# Reading a minibinder's interface with a chitin-binding domain protein

The target is a chitin-binding type-2 domain-containing protein from the repleta group of flies, and the sequence used here may be just one domain of it. The binding site spans several strands and neighbouring loops, mixing aromatic, aliphatic and positively charged side chains.

Target sequence: MWLRILISLILVQYLNAECDVCQTNRAACHSQNTYSICINGEASKKVITCPTNYVCTGGKYICYPESHNDPICKPVVDLNAYCNAIGKATSYENKDDPTCKSFIYCYENGSTGQLLGRIYQCSNPNKPYFNGVECDAVKPDSCT

Starting binder, a helical design of 85 residues: GLIAYLITKLSPENKEIVYELIENYPQLIRFEIQGMRRQIREVRRRNPRNRRRLIRRIRRRARRHIRNIRIEAPIVTLEIILEML

Modelled complex:
Amino acid sequence: MWLRILISLILVQYLNAECDVCQTNRAACHSQNTYSICINGEASKKVITCPTNYVCTGGKYICYPESHNDPICKPVVDLNAYCNAIGKATSYENKDDPTCKSFIYCYENGSTGQLLGRIYQCSNPNKPYFNGVECDAVKPDSCT
Amino acid sequence: GLIAYLITKLSPENKEIVYELIENYPQLIRFEIQGMRRQIREVRRRNPRNRRRLIRRIRRRARRHIRNIRIEAPIVTLEIILEML
């Protein structure tokens, strides 16, 4: 039980370990379809969007057609499964939203104790960007 | 032009990064053409009554995407070079 819980926590962290990290192709993917070029191992502040229907990859040319390629920044398809795999009821970045104006909220189902996941928008117009902890006024460099 | 001039000011390592960035754009254009060809083959296989109109729209969309790639390429390249300097 303890080992499976530790492995799950490590695996969840590893699922997007390459996201926002400079790869050998000298790019850091920030979402499914956005990236920055890496200068001296650090992501530049210019966020570039892949063309329509392309995804950001670790491949030589960075952007590849989505029909045949998997993005580095993995989409979250099942929010409830995502929240239960982490096992912590708090807010997380929504990497499927490159603007950073939304976040994933994980919360407990009072009757079952299982976690549920929902996407919320940052509702305060003075704090429209989710920074990894809370909605804030400052747009993170990885966002469009 | 301006980009060629500014490239001369870069370190050898940063020149390599910029040249690799520039080479990505021809490949994106090749992907657009390949995608267009696949879509046209599918339309011809289905052989719908409006196939000429569909093929014309597929080609127009691909040309628009390629034009957008060509417009963005120097802008993105310049912004990266300026960050290096």
């Amino acid at each position: 039980m303890w080992l499976r819980i530790l492995i799950s926590l490590i695996l969840v962290q590893y699922l997007n370990a390459e996201c926002d990290v400079c790869q050998t192709n000298r790019a850091a993917c920030h979402s499914q379809n956005t990236y920055s070029i890496c200068i001296n191992g650090e992501a530049s502040k210019k966020v570039i969007t892949c063309p329509t229907n392309y995804v950001c990859t670790g491949g030589k040319y960075i952007c590849y057609p989505e029909s045949h390629n998997d993005p580095i920044c993995k989409p979250v398809v099942d929010l409830n499964a995502y929240c239960n795999a982490i096992g912590k009821a708090t807010s997380y970045e929504n990497k499927d939203d490159p603007t950073c104006k939304s976040f994933i909220y994980c919360y407990e189902n009072g009757s079952t104790g299982q976690l549920l996941g929902r996407i919320y928008q940052c509702s305060n117009p003075n704090k429209p960007y989710f920074n990894g902890v809370e909605c804030d006024a400052v747009k993170p460099d990885s966002c469009t | 032009g301006l980009i060629a001039y500014l490239i001369t000011k870069l370190s050898p390592e940063n020149k390599e990064i910029v040249y690799e960035l520039i080479e990505n754009y021809p490949q994106l254009i090749r992907f657009e053409i390949q995608g267009m060809r696949r879509q046209i083959r599918e339309v011809r296989r289905r052989n719908p009554r409006n196939r000429r109109r569909l093929i014309r729209r597929i080609r127009r969309r691909a040309r628009r995407h390629i034009r957008n790639i060509r417009i963005e390429a120097p802008i993105v390249t310049l912004e990266i070079i300026l960050e290096m300097l």

The binder meets the site with its second and third helices. Helix 2 lies against target Arg26, Ile37 and a patch that includes Tyr54, Tyr61 and Tyr64, while helix 3 runs along target Ile39, Lys46, Ile48 and Pro51.

All structures here are modelled, and the effects on binding are estimates that no experiment has tested. Each mutant is made by replacing binder residues in the best design so far and is compared with that design.

## E13D and L28V

What happens when E13D and L28V each shorten a helix 2 side chain by one carbon? Predicted binding is sharply reduced, and the starting design stays.

Binder Leu28 rests against target Pro51, Tyr54 and Cys63, whereas binder Glu13 only grazes target Arg26 and Asn40. The mutant cannot be placed reliably on the target. Lost hydrophobic reach at position 28 is a plausible cause, though the two replacements are not separated.

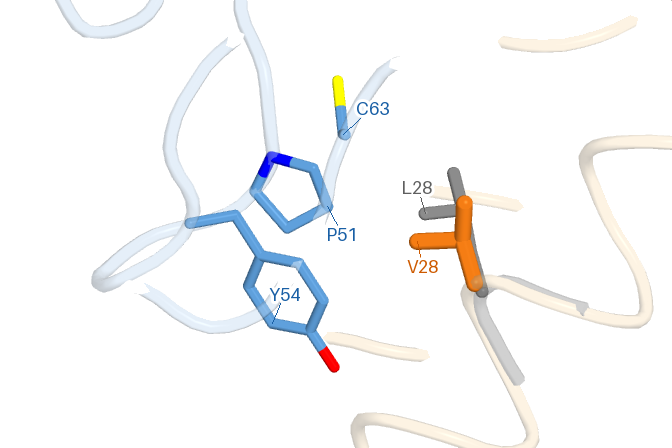
L28V beside target Pro51, Tyr54 and Cys63, with the old side chain in gray, the new one in orange and target residues in blue. These views use one predicted model apiece and draw its polar contacts as dashes; the description keeps to bonds found in a majority of the models.

## I71R

Does it matter if I71R puts a positive charge in place of a hydrophobic side chain on helix 3? The mutant is predicted to bind better and becomes the best design so far.

Neither Ile71 nor Arg71 of the binder keeps a consistent contact with the target, so the contacts do not explain the gain.

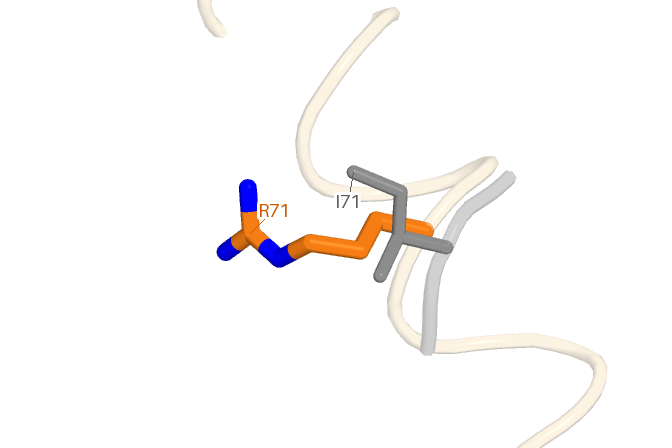
I71R, with no target residue near enough to be drawn.

## Q27K and F31L

How does helix 2 respond to a new charge from Q27K and the removal of a ring by F31L? The modelled interface deteriorates badly, and both replacements are dropped.

Binder Gln27 lies against target Tyr61, and binder Phe31 against target Tyr54, Tyr64 and Pro65. No dependable binding arrangement emerges for the mutant. Leucine is hydrophobic but lacks the flat face that suits tyrosine and proline rings, which may matter, although the lysine could also contribute.

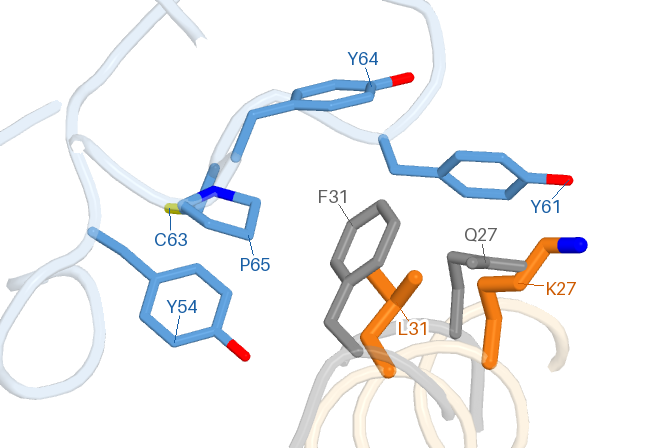
F31L and Q27K, laid onto the earlier design's pose, with target Tyr54, Tyr61, Cys63, Tyr64 and Pro65.

## F31N and M84L

What about F31N on helix 2 with M84L near the end of helix 3? This pair is strongly disfavored by the calculation and is not kept.

Asparagine offers a small polar amide where binder Phe31 meets the target's rings, and leucine changes the shape that binder Met84 presents to target Ile39. Either could spoil the fit, and the mutant's position is too uncertain to reveal new contacts.

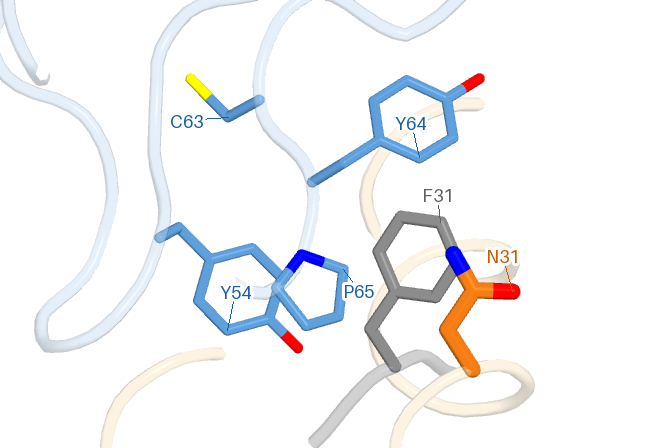
F31N with target Tyr54, Cys63, Tyr64 and Pro65.

## F31E

What does F31E do by itself? It is predicted to weaken binding greatly, so the phenylalanine stays.

This replacement alone is enough to leave the binder without a convincing placement. The likely reason is that glutamate gives up the ring's packing against target Tyr54, Tyr64 and Pro65 and brings a charge that is costly to shield from water. Losing the ring could also account for the two preceding results.

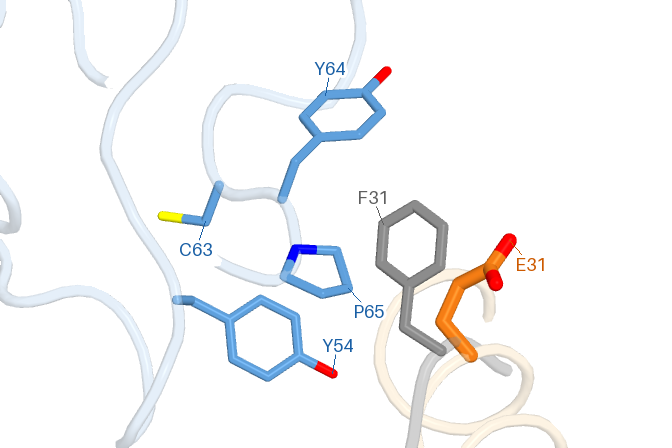
F31E, overlaid on the earlier design's pose, with target Tyr54, Cys63, Tyr64 and Pro65.

## N24F and L28Q

Suppose N24F makes one helix 2 position hydrophobic while L28Q makes another polar: what follows? The mutant is predicted to bind far worse and is set aside.

Binder Asn24 touches target Tyr61. Binder Leu28 fits against target Pro51, Tyr54 and Cys63, and its backbone hydrogen-bonds to that tyrosine. The mutant has no well-defined docking. A glutamine amide probably suits this nonpolar spot poorly, but the added phenylalanine bulk may share the blame.

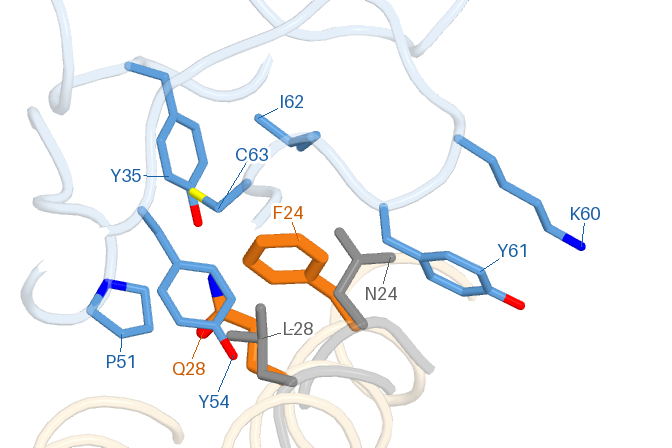
L28Q and N24F among target Tyr35, Pro51, Tyr54, Lys60, Tyr61, Ile62 and Cys63.

## I17V and I69V

How much changes when I17V and I69V trim one carbon from each interface helix? A great deal: predicted binding is much reduced, and both isoleucines are retained.

Binder Val17 still meets target Arg26, but binder Val69 loses the isoleucine's contact with target Pro51. Binder Leu28 also loses its packing and backbone hydrogen bond with target Tyr54. A new hydrogen bond from binder Glu83 to target Ser44 apparently cannot compensate for this loosening.

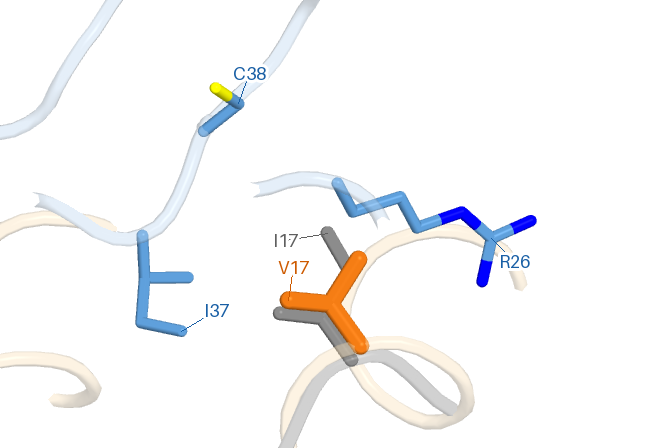
I17V near target Arg26, Ile37 and Cys38.

## N24V and E83T

What comes of introducing short, branched side chains through N24V and E83T? The calculation heavily disfavors them, and neither is carried forward.

On helix 3, binder Glu83 lies along target Ile39, Ser44 and Lys45 and hydrogen-bonds to that lysine's backbone. Threonine may be too short to do the same. However, the mutant's placement is unresolved, and N24V also alters a contact partner of target Tyr61.

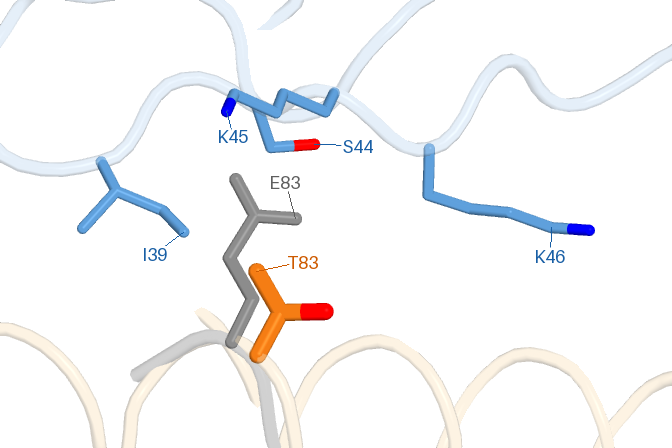
E83T, superposed on the earlier design's pose, with target Ile39, Ser44, Lys45 and Lys46.

## E13D and E83M

How does the binder fare when two glutamates change through E13D and E83M? The modelled interface deteriorates severely, and the mutant is discarded.

Binder Glu13 only brushes target Asn40, so suspicion falls more on position 83. Methionine has length but lacks the carboxylate that accepts a hydrogen bond from the backbone of target Lys45. With paired replacements and no trustworthy complex, this remains an inference.

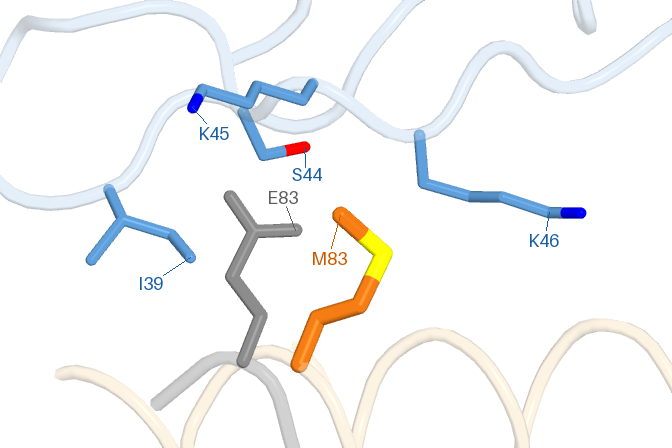
E83M beside target Ile39, Ser44, Lys45 and Lys46.

## E20D and T77I

What is the effect of a shorter acid on helix 2, E20D, together with T77I on helix 3? Predicted binding is improved, and both join I71R in the best design so far.

Binder Asp20 preserves the salt bridge that glutamate makes with target Arg26, while binder position 77 has no lasting target contact before or after. A less flexible acid or isoleucine's greater helix preference might help, but the contacts do not identify the cause.

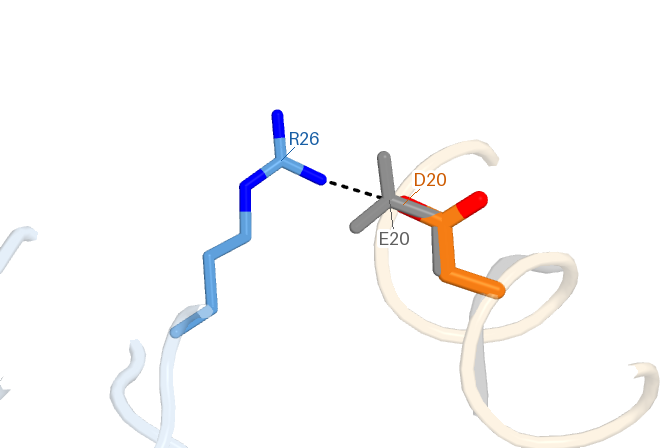
E20D with target Arg26.

## I69Q and I80E

What if I69Q and I80E make two helix 3 positions polar? They are predicted to weaken binding substantially and are rejected.

Binder Ile69 covers target Pro51, and binder Ile80 sits against target Ile37 and Lys46. A glutamate could in principle pair with that lysine, yet the mutant finds no reliable position. The loss of nonpolar packing at one or both sites probably outweighs any charge attraction.

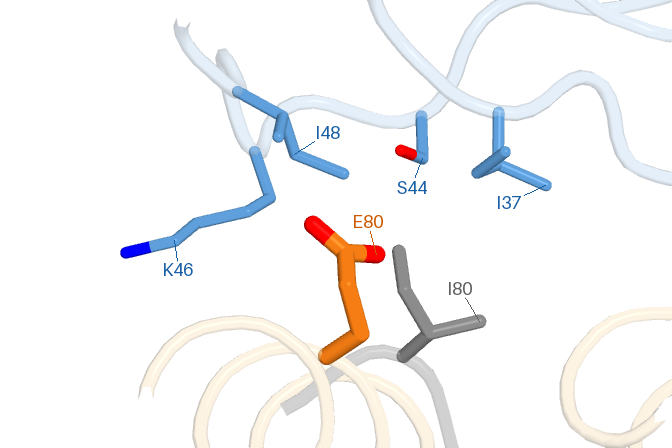
I80E with target Ile37, Ser44, Lys46 and Ile48.

## E32D and E83G

Where does shortening one glutamate with E32D and removing another's side chain with E83G lead? The mutant is predicted to bind much worse, so both glutamates remain.

On helix 2, binder Glu32 both presses against and hydrogen-bonds to target Tyr54, which aspartate may struggle to reach. Glycine cannot reproduce the side-chain contacts of binder Glu83 and may loosen its helix. The modelled complex is too uncertain to distinguish these explanations.

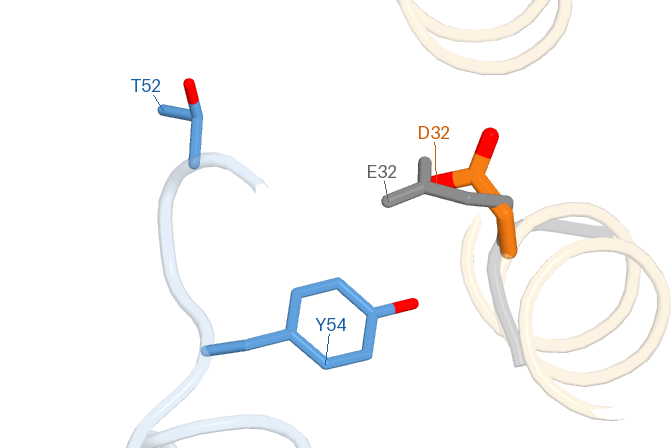
E32D, laid onto the earlier design's pose, with target Thr52 and Tyr54.

## L28I and V76Y

How do a shifted branch point, L28I, and a larger side chain, V76Y, work together? Predicted binding is greatly reduced, and the pair is left behind.

Isoleucine branches closer to the backbone than binder Leu28 and may fit target Pro51, Tyr54 and Cys63 less well. Tyrosine could equally crowd the place where binder Val76, on helix 3, meets target Ile48. The mutant has no clear binding mode to inspect.

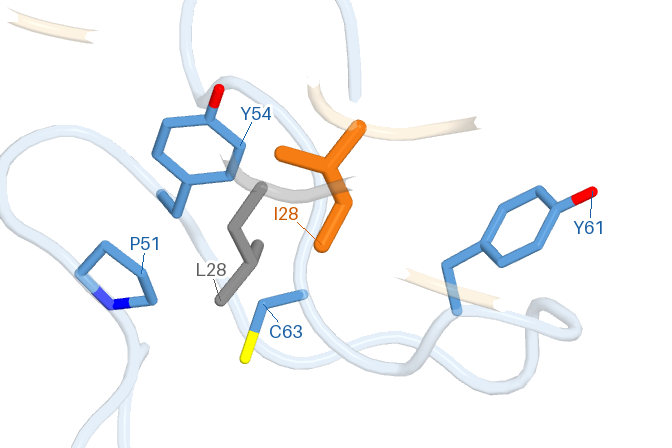
L28I near target Pro51, Tyr54, Tyr61 and Cys63.

## E16D and N24S

Does shortening two helix 2 side chains with E16D and N24S shift the balance? Predicted binding is essentially unchanged, and the mutant is not adopted.

Binder Glu16 forms a salt bridge with target Arg26, which Asp16 hardly reaches. Likewise, binder Ser24 only skims target Tyr61, where asparagine packs. These contacts fade at little apparent cost, suggesting that they are secondary.

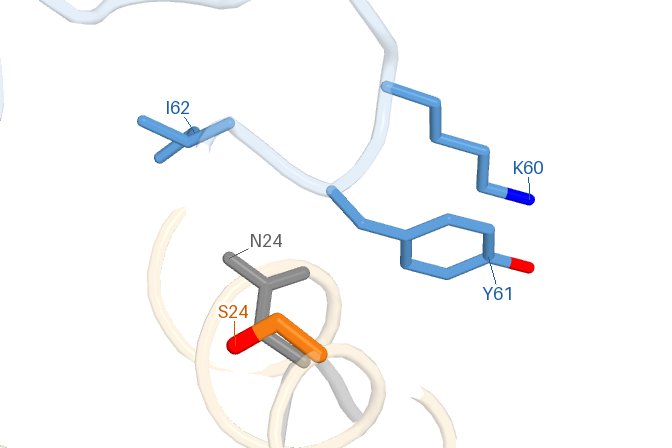
N24S beside target Lys60, Tyr61 and Ile62.

## E13K and H65R

What does extra positive charge from E13K and H65R bring? The modelled interface improves, making this mutant the best design so far.

On helix 3, binder His65 has only glancing contact with target Thr52 and Asn53, whereas the longer Arg65 hydrogen-bonds to the backbone of target Thr52. Binder Lys13, like the glutamate before it, scarcely meets target Asn40. Binder Leu28 loses its backbone hydrogen bond to target Tyr54. The arginine's bond is a plausible source of the gain, although E13K may contribute.

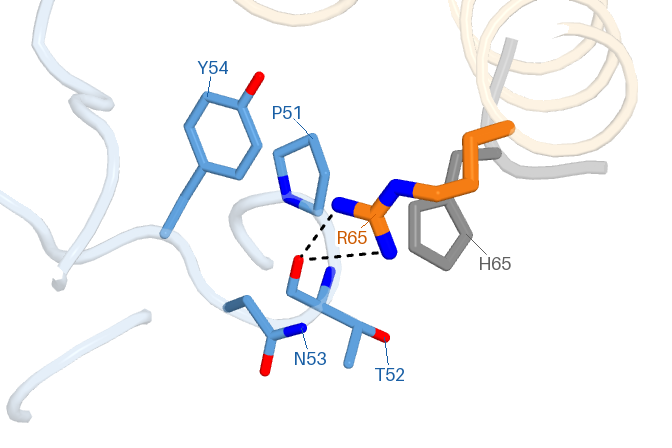
H65R with target Pro51, Thr52, Asn53 and Tyr54.

## K15R and R70Y

What difference do K15R on helix 2 and R70Y on helix 3 make? The mutant is predicted to bind about as well as before, and the best design so far stands.

Neither binder position engages the target consistently with either side chain, which fits the neutral result.

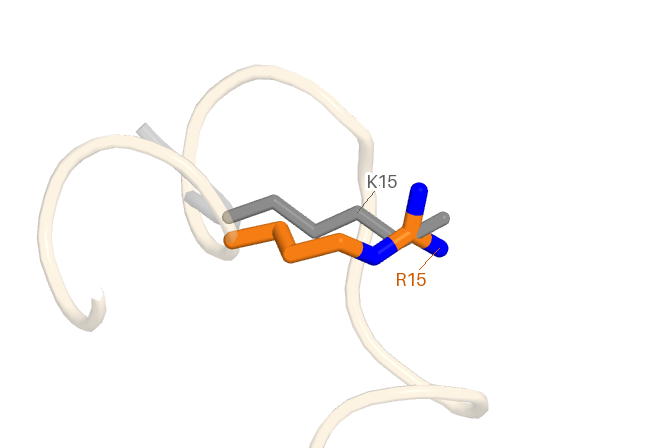
K15R, with no target residue close enough to show.

## Y25I and F31K

What follows when Y25I and F31K replace two aromatic residues on helix 2? The combination is strongly disfavored by the calculation and goes no further.

Binder Tyr25 has no persistent target contact, though it could support the fold. Lysine puts a flexible, charged chain where binder Phe31 meets target Tyr54, Tyr64 and Pro65. As with the other mutants lacking this ring, no credible docking emerges, pointing again to lost aromatic packing.

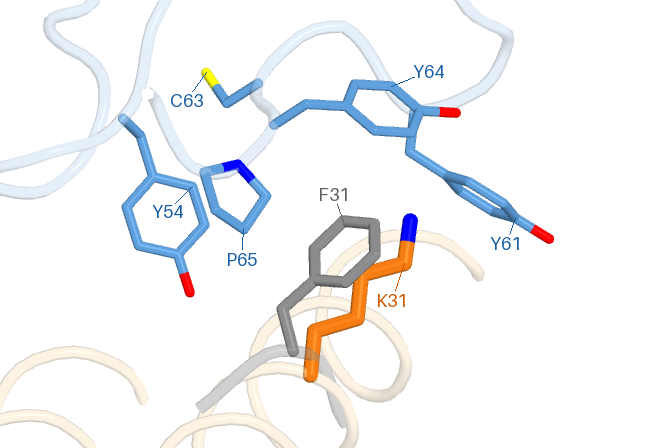
F31K, overlaid on the earlier design's pose, with target Tyr54, Tyr61, Cys63, Tyr64 and Pro65.

## N24Q and E83D

What if N24Q lengthens an amide while E83D shortens an acid? These replacements are predicted to weaken binding sharply, and neither is kept.

Binder position 24 trades packing against target Tyr61 for a hydrogen bond to target Tyr35, and binder Leu28 regains its backbone bond to target Tyr54. Binder Asp83, however, loses the bond to the backbone of target Lys45 and only grazes target Ile39, Ser44 and Lys46. This suggests that reach matters at position 83 even when charge is preserved.

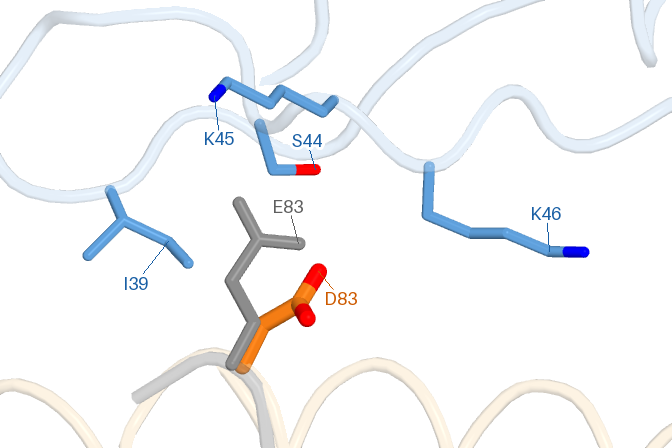
E83D near target Ile39, Ser44, Lys45 and Lys46.

## The design with E13K, E20D, H65R, I71R and T77I

The best design overall carries these five replacements. It is predicted to bind far better than the starting binder, and its interface is modelled with confidence.

Final sequence: GLIAYLITKLSPKNKEIVYDLIENYPQLIRFEIQGMRRQIREVRRRNPRNRRRLIRRIRRRARRRIRNIRREAPIVILEIILEML

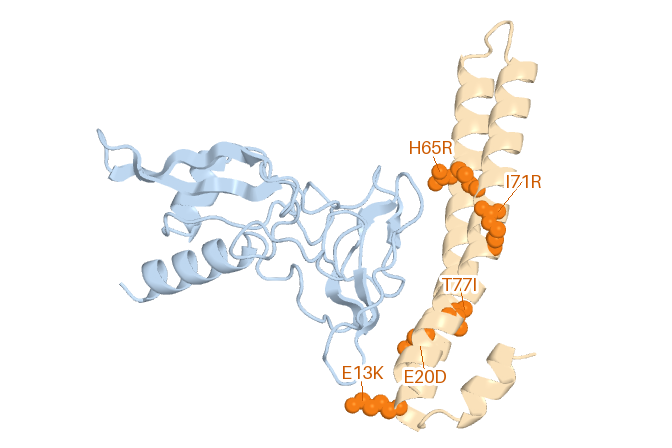
The whole final complex, with the target in pale blue, the binder in pale orange and side chains that differ from the start as orange spheres.

## What this target wants from a binder

On helix 2, the predictions favor an aromatic Phe31 against target Tyr54, Tyr64 and Pro65, flanked by binder Leu28 and the hydrogen-bonding Glu32. The evidence is firmest for position 31, since the other two change only alongside further replacements. An acid at binder position 20 pairs with target Arg26, and aspartate is long enough. Binder positions 16 and 24 appear to tolerate some shortening.

On helix 3, the favored design keeps hydrophobic Ile69, Val76, Ile80 and Met84 against target Pro51, Ile48, Ile37 and Ile39, respectively. Long polar side chains, binder Arg65 and Glu83, reach the target backbone at Thr52 and Lys45. Binder Lys13, Arg71 and Ile77 accompany predicted gains with little or no target contact.

The calculations argue against removing the ring at binder position 31 and, on the evidence of paired replacements, against reshaping Leu28, shortening or neutralizing Glu83, or making the binder's interface isoleucines smaller or polar.